Side-chain substitutions in a minibinder against a DsbD N-terminal domain protein

The binder covers a surface of β-strands and adjoining loops, where aliphatic, aromatic and proline side chains lie among charged groups and exposed backbone. This surface belongs to a thiol:disulfide interchange protein DsbD N-terminal domain-containing protein from Betaproteobacteria. All structures and outcomes here are computed rather than measured, with each effect judged by comparing predicted interfaces.

Target sequence: MNKQRRVILAGLAALPFSRMASAQEVSLLPAEQAFLIGARQDGPGRIALDFRIAPGYILYRDRFAFASDAPLVKLVNPRFPLPAEKFDKVLEKQVAYYEGRLTVGLDVIGQPQPFRLKVQVQGCAVEAGVCYPPYTKEFQVPALSKKGG

Starting binder sequence: QYALFDKKEYARKTKYYKKLFDKFIKELKKKVEEEGDDEDDDEVIAILERRLISVIFYIQNSQPDDEELDEEEFFKVMNRYYKVVKEKYKKAKQ

This is the structural model for those sequences.
Amino acid sequence: MNKQRRVILAGLAALPFSRMASAQEVSLLPAEQAFLIGARQDGPGRIALDFRIAPGYILYRDRFAFASDAPLVKLVNPRFPLPAEKFDKVLEKQVAYYEGRLTVGLDVIGQPQPFRLKVQVQGCAVEAGVCYPPYTKEFQVPALSKKGG
Amino acid sequence: QYALFDKKEYARKTKYYKKLFDKFIKELKKKVEEEGDDEDDDEVIAILERRLISVIFYIQNSQPDDEELDEEEFFKVMNRYYKVVKEKYKKAKQ
């Protein structure tokens, strides 16, 4: 079921292309639906973070952040795929971003214990021209076999 | 080890940019009233006003946490953004 926004166009019947009335208005997804984040163990002391980005949305490469709630568990060596880049003429700067799907690898070292992993991303709905505040998702991670140890 | 998003600093910047946005809109409205030669300007300004929060997030999400635009830089960004929105609005009307 799509959520329609009220179209603020008086006199839709006056538009030269009345067939536009059959097109559904693009509804904004809540961040948790636009930016699907999953976490899985990908080997001893390794986590894979899977991101699925809704069509028409992007995530900024430089706005990923990760944290552990356990001080003796250290997150290191994040492995990002090659992002797309574009020059943003409004901001006059080069911007690196992702569309579609990506997987980020992350190493977990230190004392093996359970911990809560926080993953934070920031993105926009490019088609709608709407950007989101930072979105954080948490995962409960069991003790992993540590790398090298 | 990785720093989490600083909610307080982000909120401070949001409030700061909102003040600049309100100033930009006020000055733009005065300019349109005094020079008003484009009938679409009122509607484009209304679009910007509806997009206030999103525009501020756009600016913040596209820069490092430790950077901040001053008023002159913010107004330059907003003038370019206004032109982009106006061009898209005019194209959609045709």
């Amino acid at each position: 079921m799509n959520k329609q926004r009220r179209v603020i166009l008086a006199g839709l019947a006056a538009l030269p292309f009345s067939r536009m009335a059959s097109a559904q208005e693009v509804s904004l997804l809540p961040a948790e639906q636009a930016f699907l984040i999953g976490a899985r163990q990908d080997g001893p002391g390794r986590i894979a973070l899977d991101f699925r980005i809704a069509p028409g949305y992007i995530l900024y490469r430089d706005r990923f952040a990760f944290a552990s709630d356990a001080p003796l568990v250290k997150l290191v060596n994040p492995r990002f795929p090659l992002p797309a880049e574009k020059f943003d003429k409004v901001l006059e700067k080069q911007v690196a971003y992702y569309e579609g799907r990506l997987t980020v690898g992350l190493d977990v070292i230190g004392q093996p214990q359970p911990f809560r992993l926080k993953v934070q991303v920031q993105g926009c709905a490019v088609e709608a021209g709407v950007c989101y505040p930072p979105y954080t998702k948490e995962f409960q991670v069991p003790a992993l076999s540590k790398k090298g140890g | 080890q990785y720093a989490l998003f600083d909610k307080k600093e982000y909120a401070r910047k949001t409030k700061y940019y909102k003040k600049l946005f309100d100033k930009f809109i006020k000055e733009l409205k005065k300019k349109v009233e005094e020079e008003g030669d484009d009938e679409d300007d009122d509607e484009v300004i209304a679009i910007l006003e509806r997009r206030l929060i999103s525009v501020i997030f756009y600016i913040q999400n596209s820069q490092p946490d430790d950077e901040e635009l001053d008023e002159e830089e913010f107004f330059k960004v907003m003038n370019r953004y206004y032109k982009v929105v106006k061009e898209k609005y005019k194209k959609a009307k045709q």

The 94-residue minibinder meets the target through three helices and adjacent loops. Each trial is compared with the template, the best design up to that point.

Trial 1 changes serine 54 to valine in helix 2. The serine rests against target Val130 and hydrogen-bonds to the Cys131 backbone. The variant comes out behind in the prediction. Valine keeps the Val130 contact but has no hydroxyl, and the lost bond probably outweighs a new one between binder Arg51 and the target Gly129 backbone.

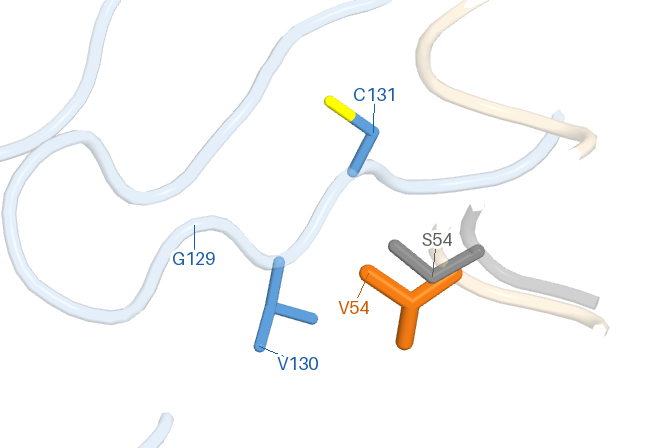
Serine 54 to valine, with the old side chain gray, the new one orange, and target Gly129, Val130 and Cys131 blue. Here and below, any dashes link polar atoms that lie close in one sampled model; the discussion ignores those that don't recur across predictions.

Trial 2 changes asparagine 61 to isoleucine, also in helix 2. The asparagine touches target Tyr60 and Gln122 and hydrogen-bonds to the Tyr132 backbone. Predicted affinity rises, and this design becomes the template. Isoleucine gives up that bond but adds contact with Cys131, suggesting that the site suits a compact nonpolar group. The binder also shifts, and new contacts from its Tyr2, Leu4 and Tyr10 may contribute.

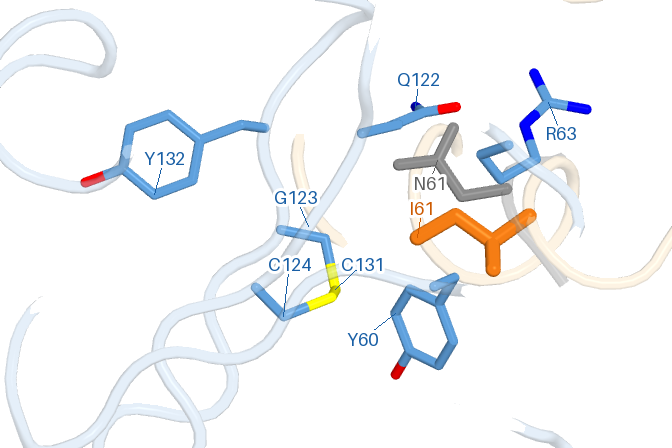
Asparagine 61 to isoleucine, with target Tyr60, Gln122, Cys131 and Tyr132.

Trial 3 changes alanine 92 to glutamine, at a helix 3 position without lasting target contact. The prediction is about level, and the template stays. Glutamine likewise finds no stable partner, which may explain the result, although the pose moves and binder Lys88 bonds to the target Glu127 backbone.

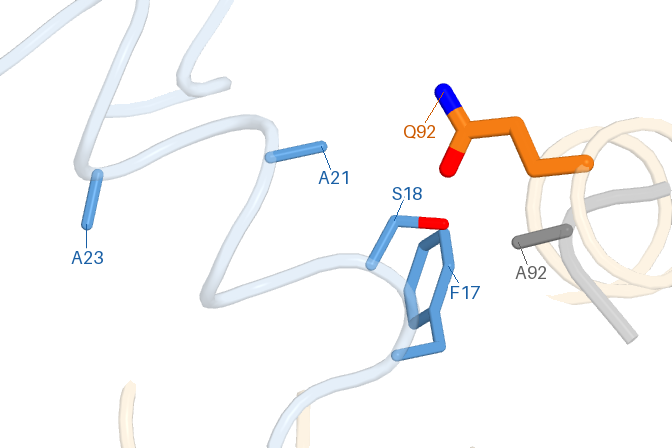
Alanine 92 to glutamine, with target Phe17, Ser18, Ala21 and Ala23.

Trial 4 changes phenylalanine 57 to asparagine in helix 2, where the ring lies against target Cys131, Tyr132 and Pro133. The substitution is predicted to stabilize the complex and is carried forward. Asparagine keeps those neighbors and adds a hydrogen bond to the Cys131 backbone. A small amide probably suits this exposed stretch of strand because it satisfies a polar group that a ring can only cover.

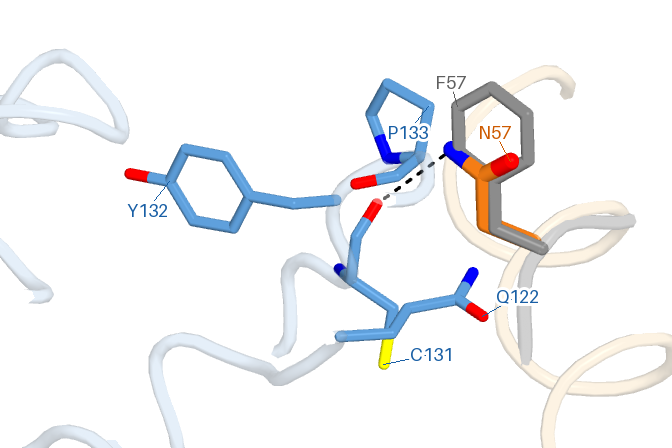
Phenylalanine 57 to asparagine, with target Cys131, Tyr132 and Pro133.

Trial 5 combines arginine 51 to proline in helix 2 with arginine 80 to lysine in helix 3. Arg51 grazes target Ala128 and Gly129, while Arg80 lies on target Val90, bonds to its backbone and forms a salt bridge with Glu92. Predicted affinity falls sharply. Pro51 has no lasting contact, and Lys80 keeps the salt bridge but loses the backbone bond. That loss, helix distortion by proline, or both could be responsible.

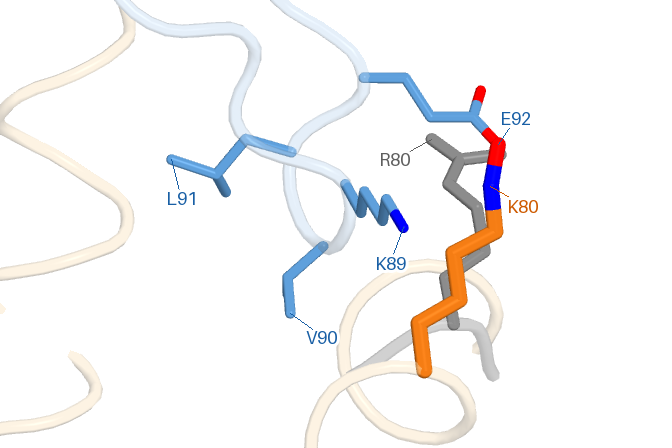
Arginine 80 to lysine, with target Lys89, Val90, Leu91 and Glu92.

Trial 6 pairs serine 54 to glutamate with isoleucine 61 to leucine. In this template the serine bonds to the backbone of target Gly129 and Cys131, and the isoleucine sits against Tyr60, Gln122 and Cys131. The pair comes out far behind in the prediction. Glutamate touches target Val130 without the backbone bonds, while leucine retains isoleucine's partners. The missing bonds are a plausible cause, but leucine's different shape may also matter.

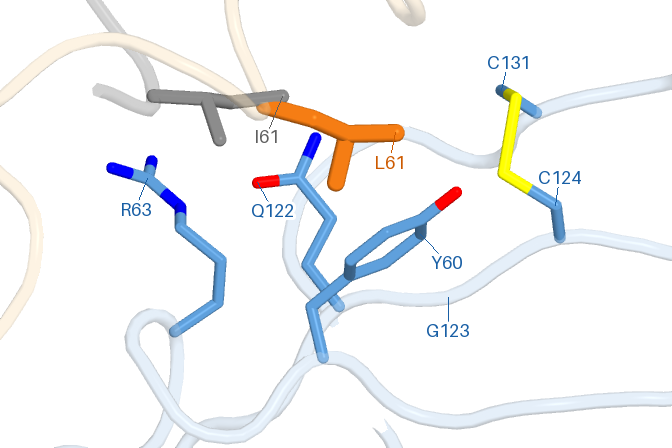
Isoleucine 61 to leucine, with target Tyr60, Gln122 and Cys131.

Trial 7 changes glutamine 1 to tyrosine at the binder's N-terminus, where the glutamine has no regular partner. Predicted affinity hardly moves, and the substitution is not kept. Tyr1 forms a main-chain hydrogen bond with target Leu75, but binder Tyr2 loses its bond to target Phe66 and binder Phe5 leaves target Pro134. The gain and losses may cancel.

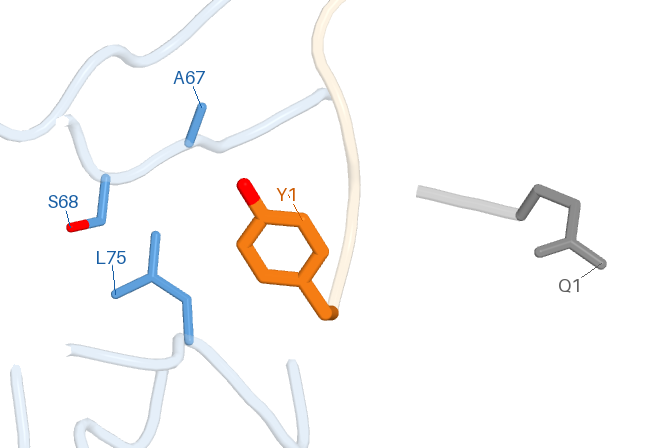
Glutamine 1 to tyrosine, with the old binder overlaid on the new pose beside target Ala67, Ser68 and Leu75.

Trial 8 changes isoleucine 61 to phenylalanine, at the site lined by target Tyr60, Gln122 and Cys131. The variant is predicted to bind much more weakly. The ring keeps Gln122 but leaves Tyr60 and Cys131 for Arg63 and Pro134. Despite some new contacts nearby, the bonds from binder Tyr10 to target Gln122 and from binder Ser62 to target Lys93 disappear. Phenylalanine is probably too bulky for the space that isoleucine fills.

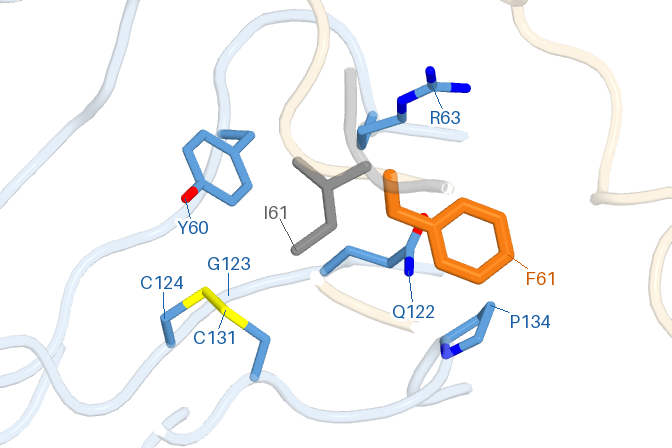
Isoleucine 61 to phenylalanine, with target Tyr60, Arg63, Gln122, Cys131 and Pro134.

Trial 9 changes tyrosine 10 to phenylalanine in helix 1. The tyrosine hydrogen-bonds to target Gln122 and leans on Pro134. The substitution is predicted to destabilize the complex. The new ring touches Pro133 and Pro134 but cannot make the bond, and binder Phe5 no longer lies against target Gln120. The hydroxyl thus appears to help position this part of the binder.

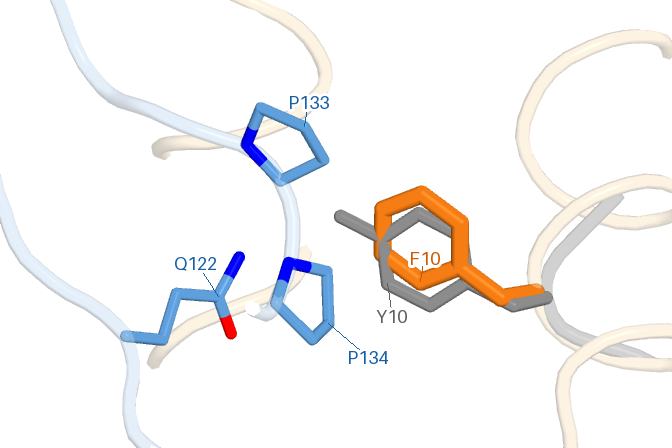
Tyrosine 10 to phenylalanine, with the old binder overlaid on the new pose beside target Gln122, Pro133 and Pro134.

Trial 10 combines leucine 4 to proline in the N-terminal loop with glutamate 35 to aspartate in helix 1. Leu4 touches target Ala65, Ala67, Lys118 and Gln120, whereas Glu35 has no consistent contact. The variant roughly ties in the prediction and is set aside. Neither new residue holds on to the target, suggesting that the leucine's contacts add little.

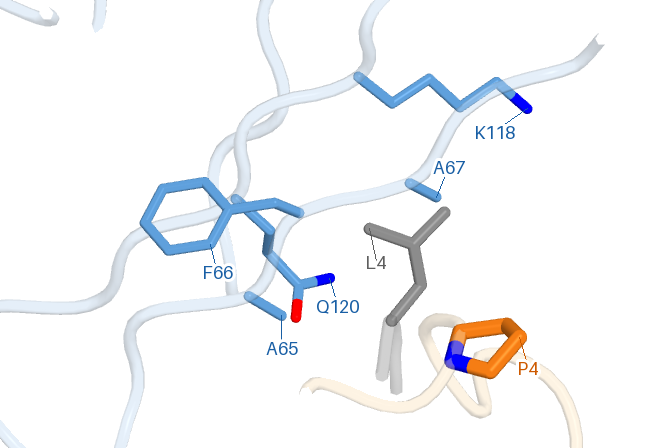
Leucine 4 to proline, with target Ala65, Ala67, Lys118 and Gln120.

Trial 11 joins leucine 4 to phenylalanine with tyrosine 58 to isoleucine in helix 2. Leu4 has the contacts just described, and Tyr58 hydrogen-bonds to target Asp88 while covering it, Val90, Leu91 and Cys131. Predicted affinity falls. Phe4 meets target Ala65 and Phe66, and Ile58 trades Asp88 and Val90 for target Tyr60. Binder Tyr2 also loses target Arg61 and Phe80. Reduced coverage at position 58 may be the cause, but neither substitution is tested alone.

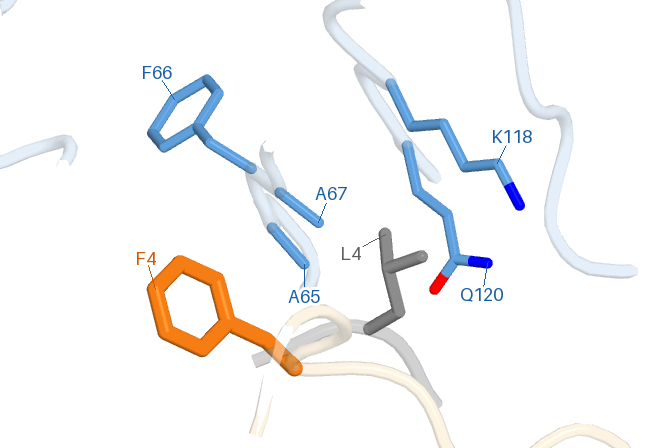
Leucine 4 to phenylalanine, with target Ala65, Phe66, Ala67 and Lys118.

Trial 12 changes tyrosine 58 to phenylalanine, removing the hydroxyl that bonds to target Asp88. Predicted binding is essentially unchanged, and the template keeps tyrosine. Phenylalanine still covers Asp88, Val90, Leu91 and Cys131, so the ring seems to matter more than the hydrogen bond, in contrast to the case at position 10.

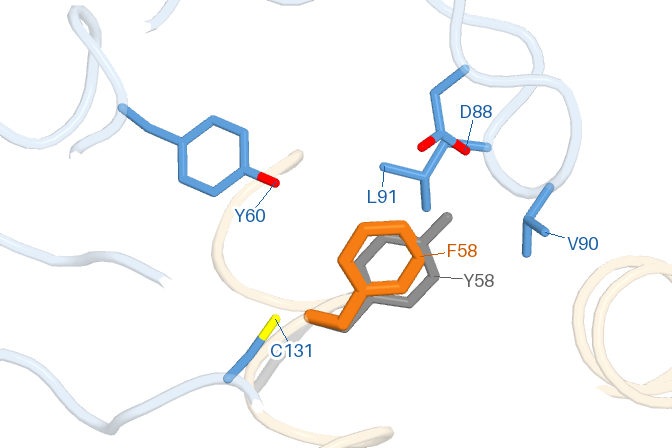
Tyrosine 58 to phenylalanine, with target Asp88, Val90, Leu91 and Cys131.

Trial 13 combines tyrosine 10 to alanine with glutamine 60 to isoleucine in helix 2. Tyr10 engages target Gln122 and Pro134, and Gln60 only brushes target Arg63. This design is predicted to bind more weakly. Ala10 loses hold of the target, and Ile60 remains peripheral. The pose shifts, with binder Ile61 exchanging target Cys131 for Arg63. Loss of the tyrosine is a likely cause given trial 9, though an effect of Ile60 cannot be excluded.

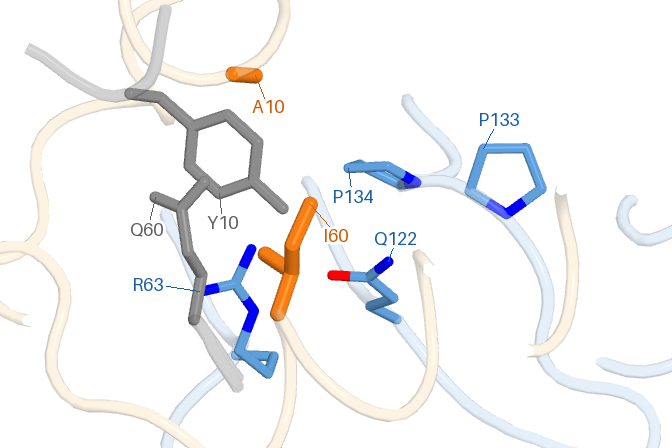
Tyrosine 10 to alanine and glutamine 60 to isoleucine, with target Arg63, Gln122 and Pro134.

Trial 14 pairs serine 54 to valine with valine 77 to tryptophan in helix 3. Ser54 bonds to the backbone of target Gly129 and Cys131, and Val77 lightly touches target Val90 and Leu91. The pair is predicted to destabilize the complex greatly. Val54 keeps only target Val130, Trp77 lies on Val90, and the binder moves, gaining hydrogen bonds from helix 3 while losing those from Tyr2. The missing serine hydroxyl probably contributes, as in trial 1, and tryptophan's bulk may add to the cost.

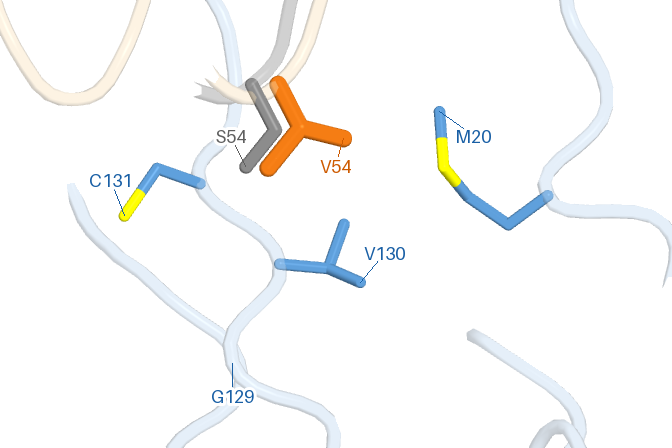
Serine 54 to valine, with target Met20, Gly129, Val130 and Cys131.

Trial 15 changes arginine 80 to tryptophan. The arginine links the target Val90 backbone and the Glu92 carboxylate. The variant comes out far behind in the prediction. Both interactions vanish, and in an altered pose the tryptophan meets target Leu12, outside the usual site. An uncharged ring presumably cannot replace a guanidinium group that offers positive charge and hydrogen bonding together.

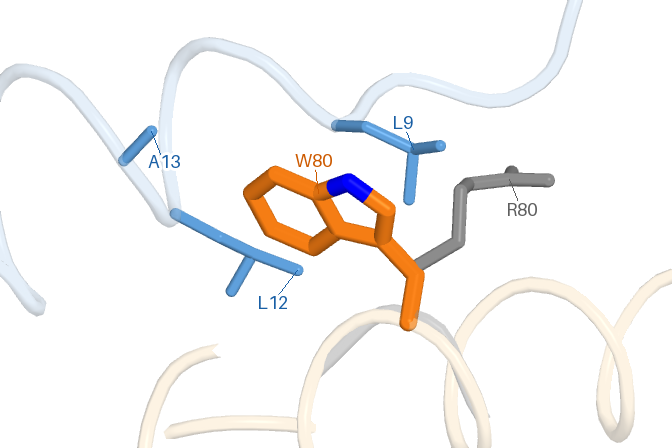
Arginine 80 to tryptophan, with the old binder overlaid on the new pose beside target Leu9, Leu12 and Ala13.

Trial 16 combines serine 62 to leucine, at the end of helix 2, with glutamine 63 to valine in the following loop. Ser62 touches target Leu91, and the backbones of Ser62 and Gln63 bond to target Lys93 and Arg63, respectively. The design is predicted to bind more tightly and becomes the template. Those bonds are lost, but Leu62 nestles among target Tyr60, Asp88, Leu91 and Val95, while Val63 skims Leu91. Binder Ile61 also gains target Arg63, and binder Val77 settles against target Leu91. Fuller nonpolar packing is the likely reason, although the two substitutions cannot be credited separately.

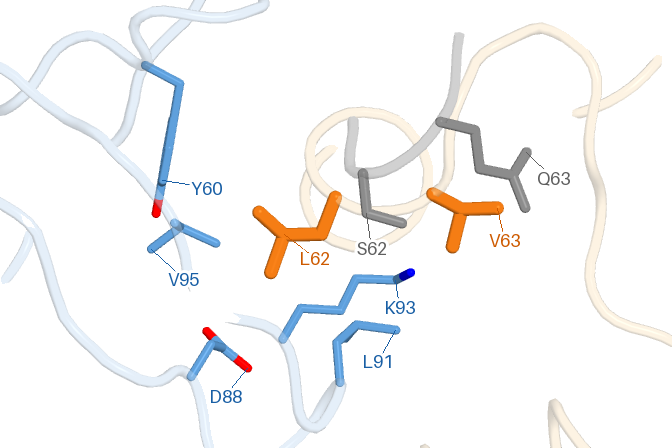
Serine 62 to leucine and glutamine 63 to valine, with target Tyr60, Asp88, Leu91, Lys93 and Val95.

Trial 17 changes phenylalanine 5 to aspartate in the N-terminal loop. The ring touches target Gln120 and Pro134, and the residue's backbone bonds to Gln120. Predicted affinity stays about the same, and the template is retained. Aspartate still touches Gln120 and forms a salt bridge with target Arg63, which may offset the lost bond and ring contact.

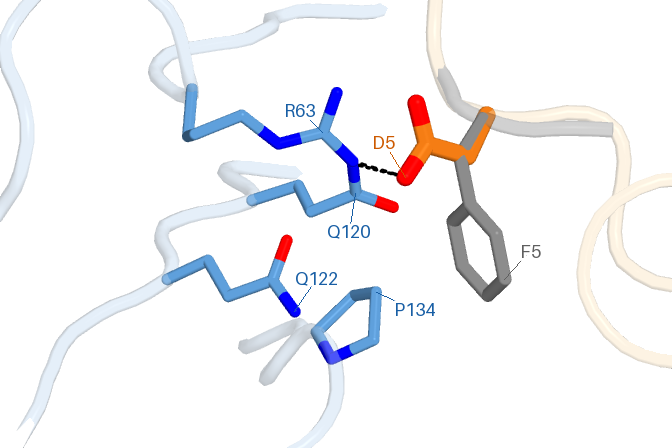
Phenylalanine 5 to aspartate, with target Arg63, Gln120 and Pro134.

Trial 18 changes tyrosine 2 to arginine in the same loop. The tyrosine hydrogen-bonds to target Arg61 and Phe66 and lies against Phe66, Pro78 and Phe80. The prediction shows little difference, and the substitution is not adopted. Arginine instead bonds to the target Asp62 backbone and sits beside the like-charged Arg63. The contacts do not readily explain why so large a rearrangement is neutral.

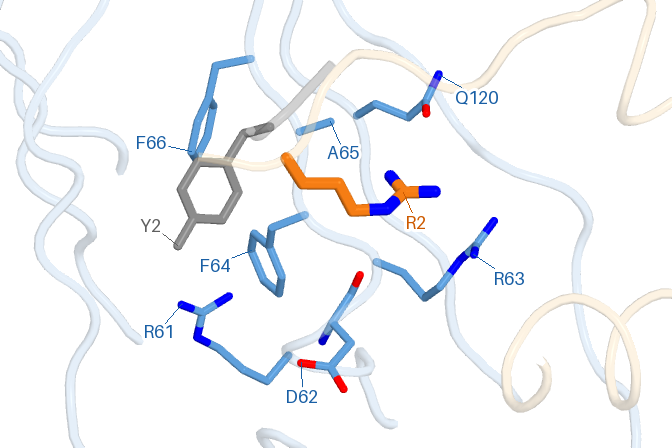
Tyrosine 2 to arginine, with target Arg61, Asp62, Arg63 and Phe66.

The best design overall is that of trial 16, which comes out far ahead of the start in the prediction and has a confidently modelled interface. It carries asparagine 61 to isoleucine, phenylalanine 57 to asparagine, serine 62 to leucine and glutamine 63 to valine.

Final binder sequence: QYALFDKKEYARKTKYYKKLFDKFIKELKKKVEEEGDDEDDDEVIAILERRLISVINYIQILVPDDEELDEEEFFKVMNRYYKVVKEKYKKAKQ

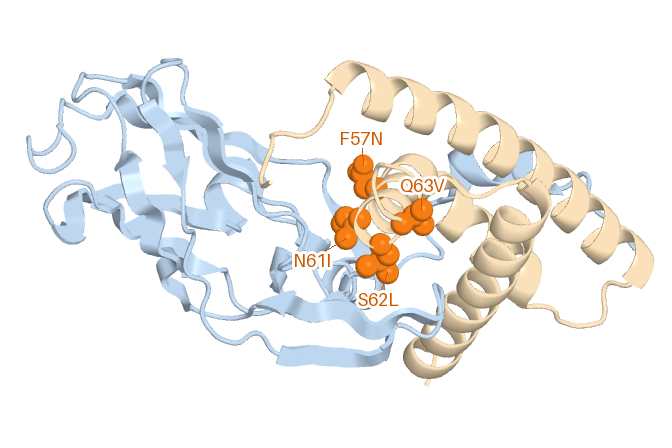
The final complex, with the target pale blue, the binder pale orange and side chains that differ from the start as orange spheres.

The predictions favor a binder whose helix 2 offers small polar groups to the target backbone around Cys131, as Ser54 and Asn57 do, and nonpolar groups to the neighboring patch around target Tyr60 and Leu91. That patch is best served by an aromatic ring at binder position 58, with or without a hydroxyl, by isoleucine at 61 and by leucine at 62, the last tested only with valine at 63. On the flanks, the predictions favor tyrosine at 10, bonded to target Gln122, and arginine at 80, engaging target Val90 and Glu92. Binder positions 1, 2, 5 and 92 tolerate the substitutions tried, as do 4 and 35 when changed together to proline and aspartate. The predictions argue against removing the hydroxyl at 10 or 54 and against placing a large aromatic group at 61 or 80. Proline at 51, isoleucine at 58 and tryptophan at 77 also warrant caution, although each is seen only alongside another substitution.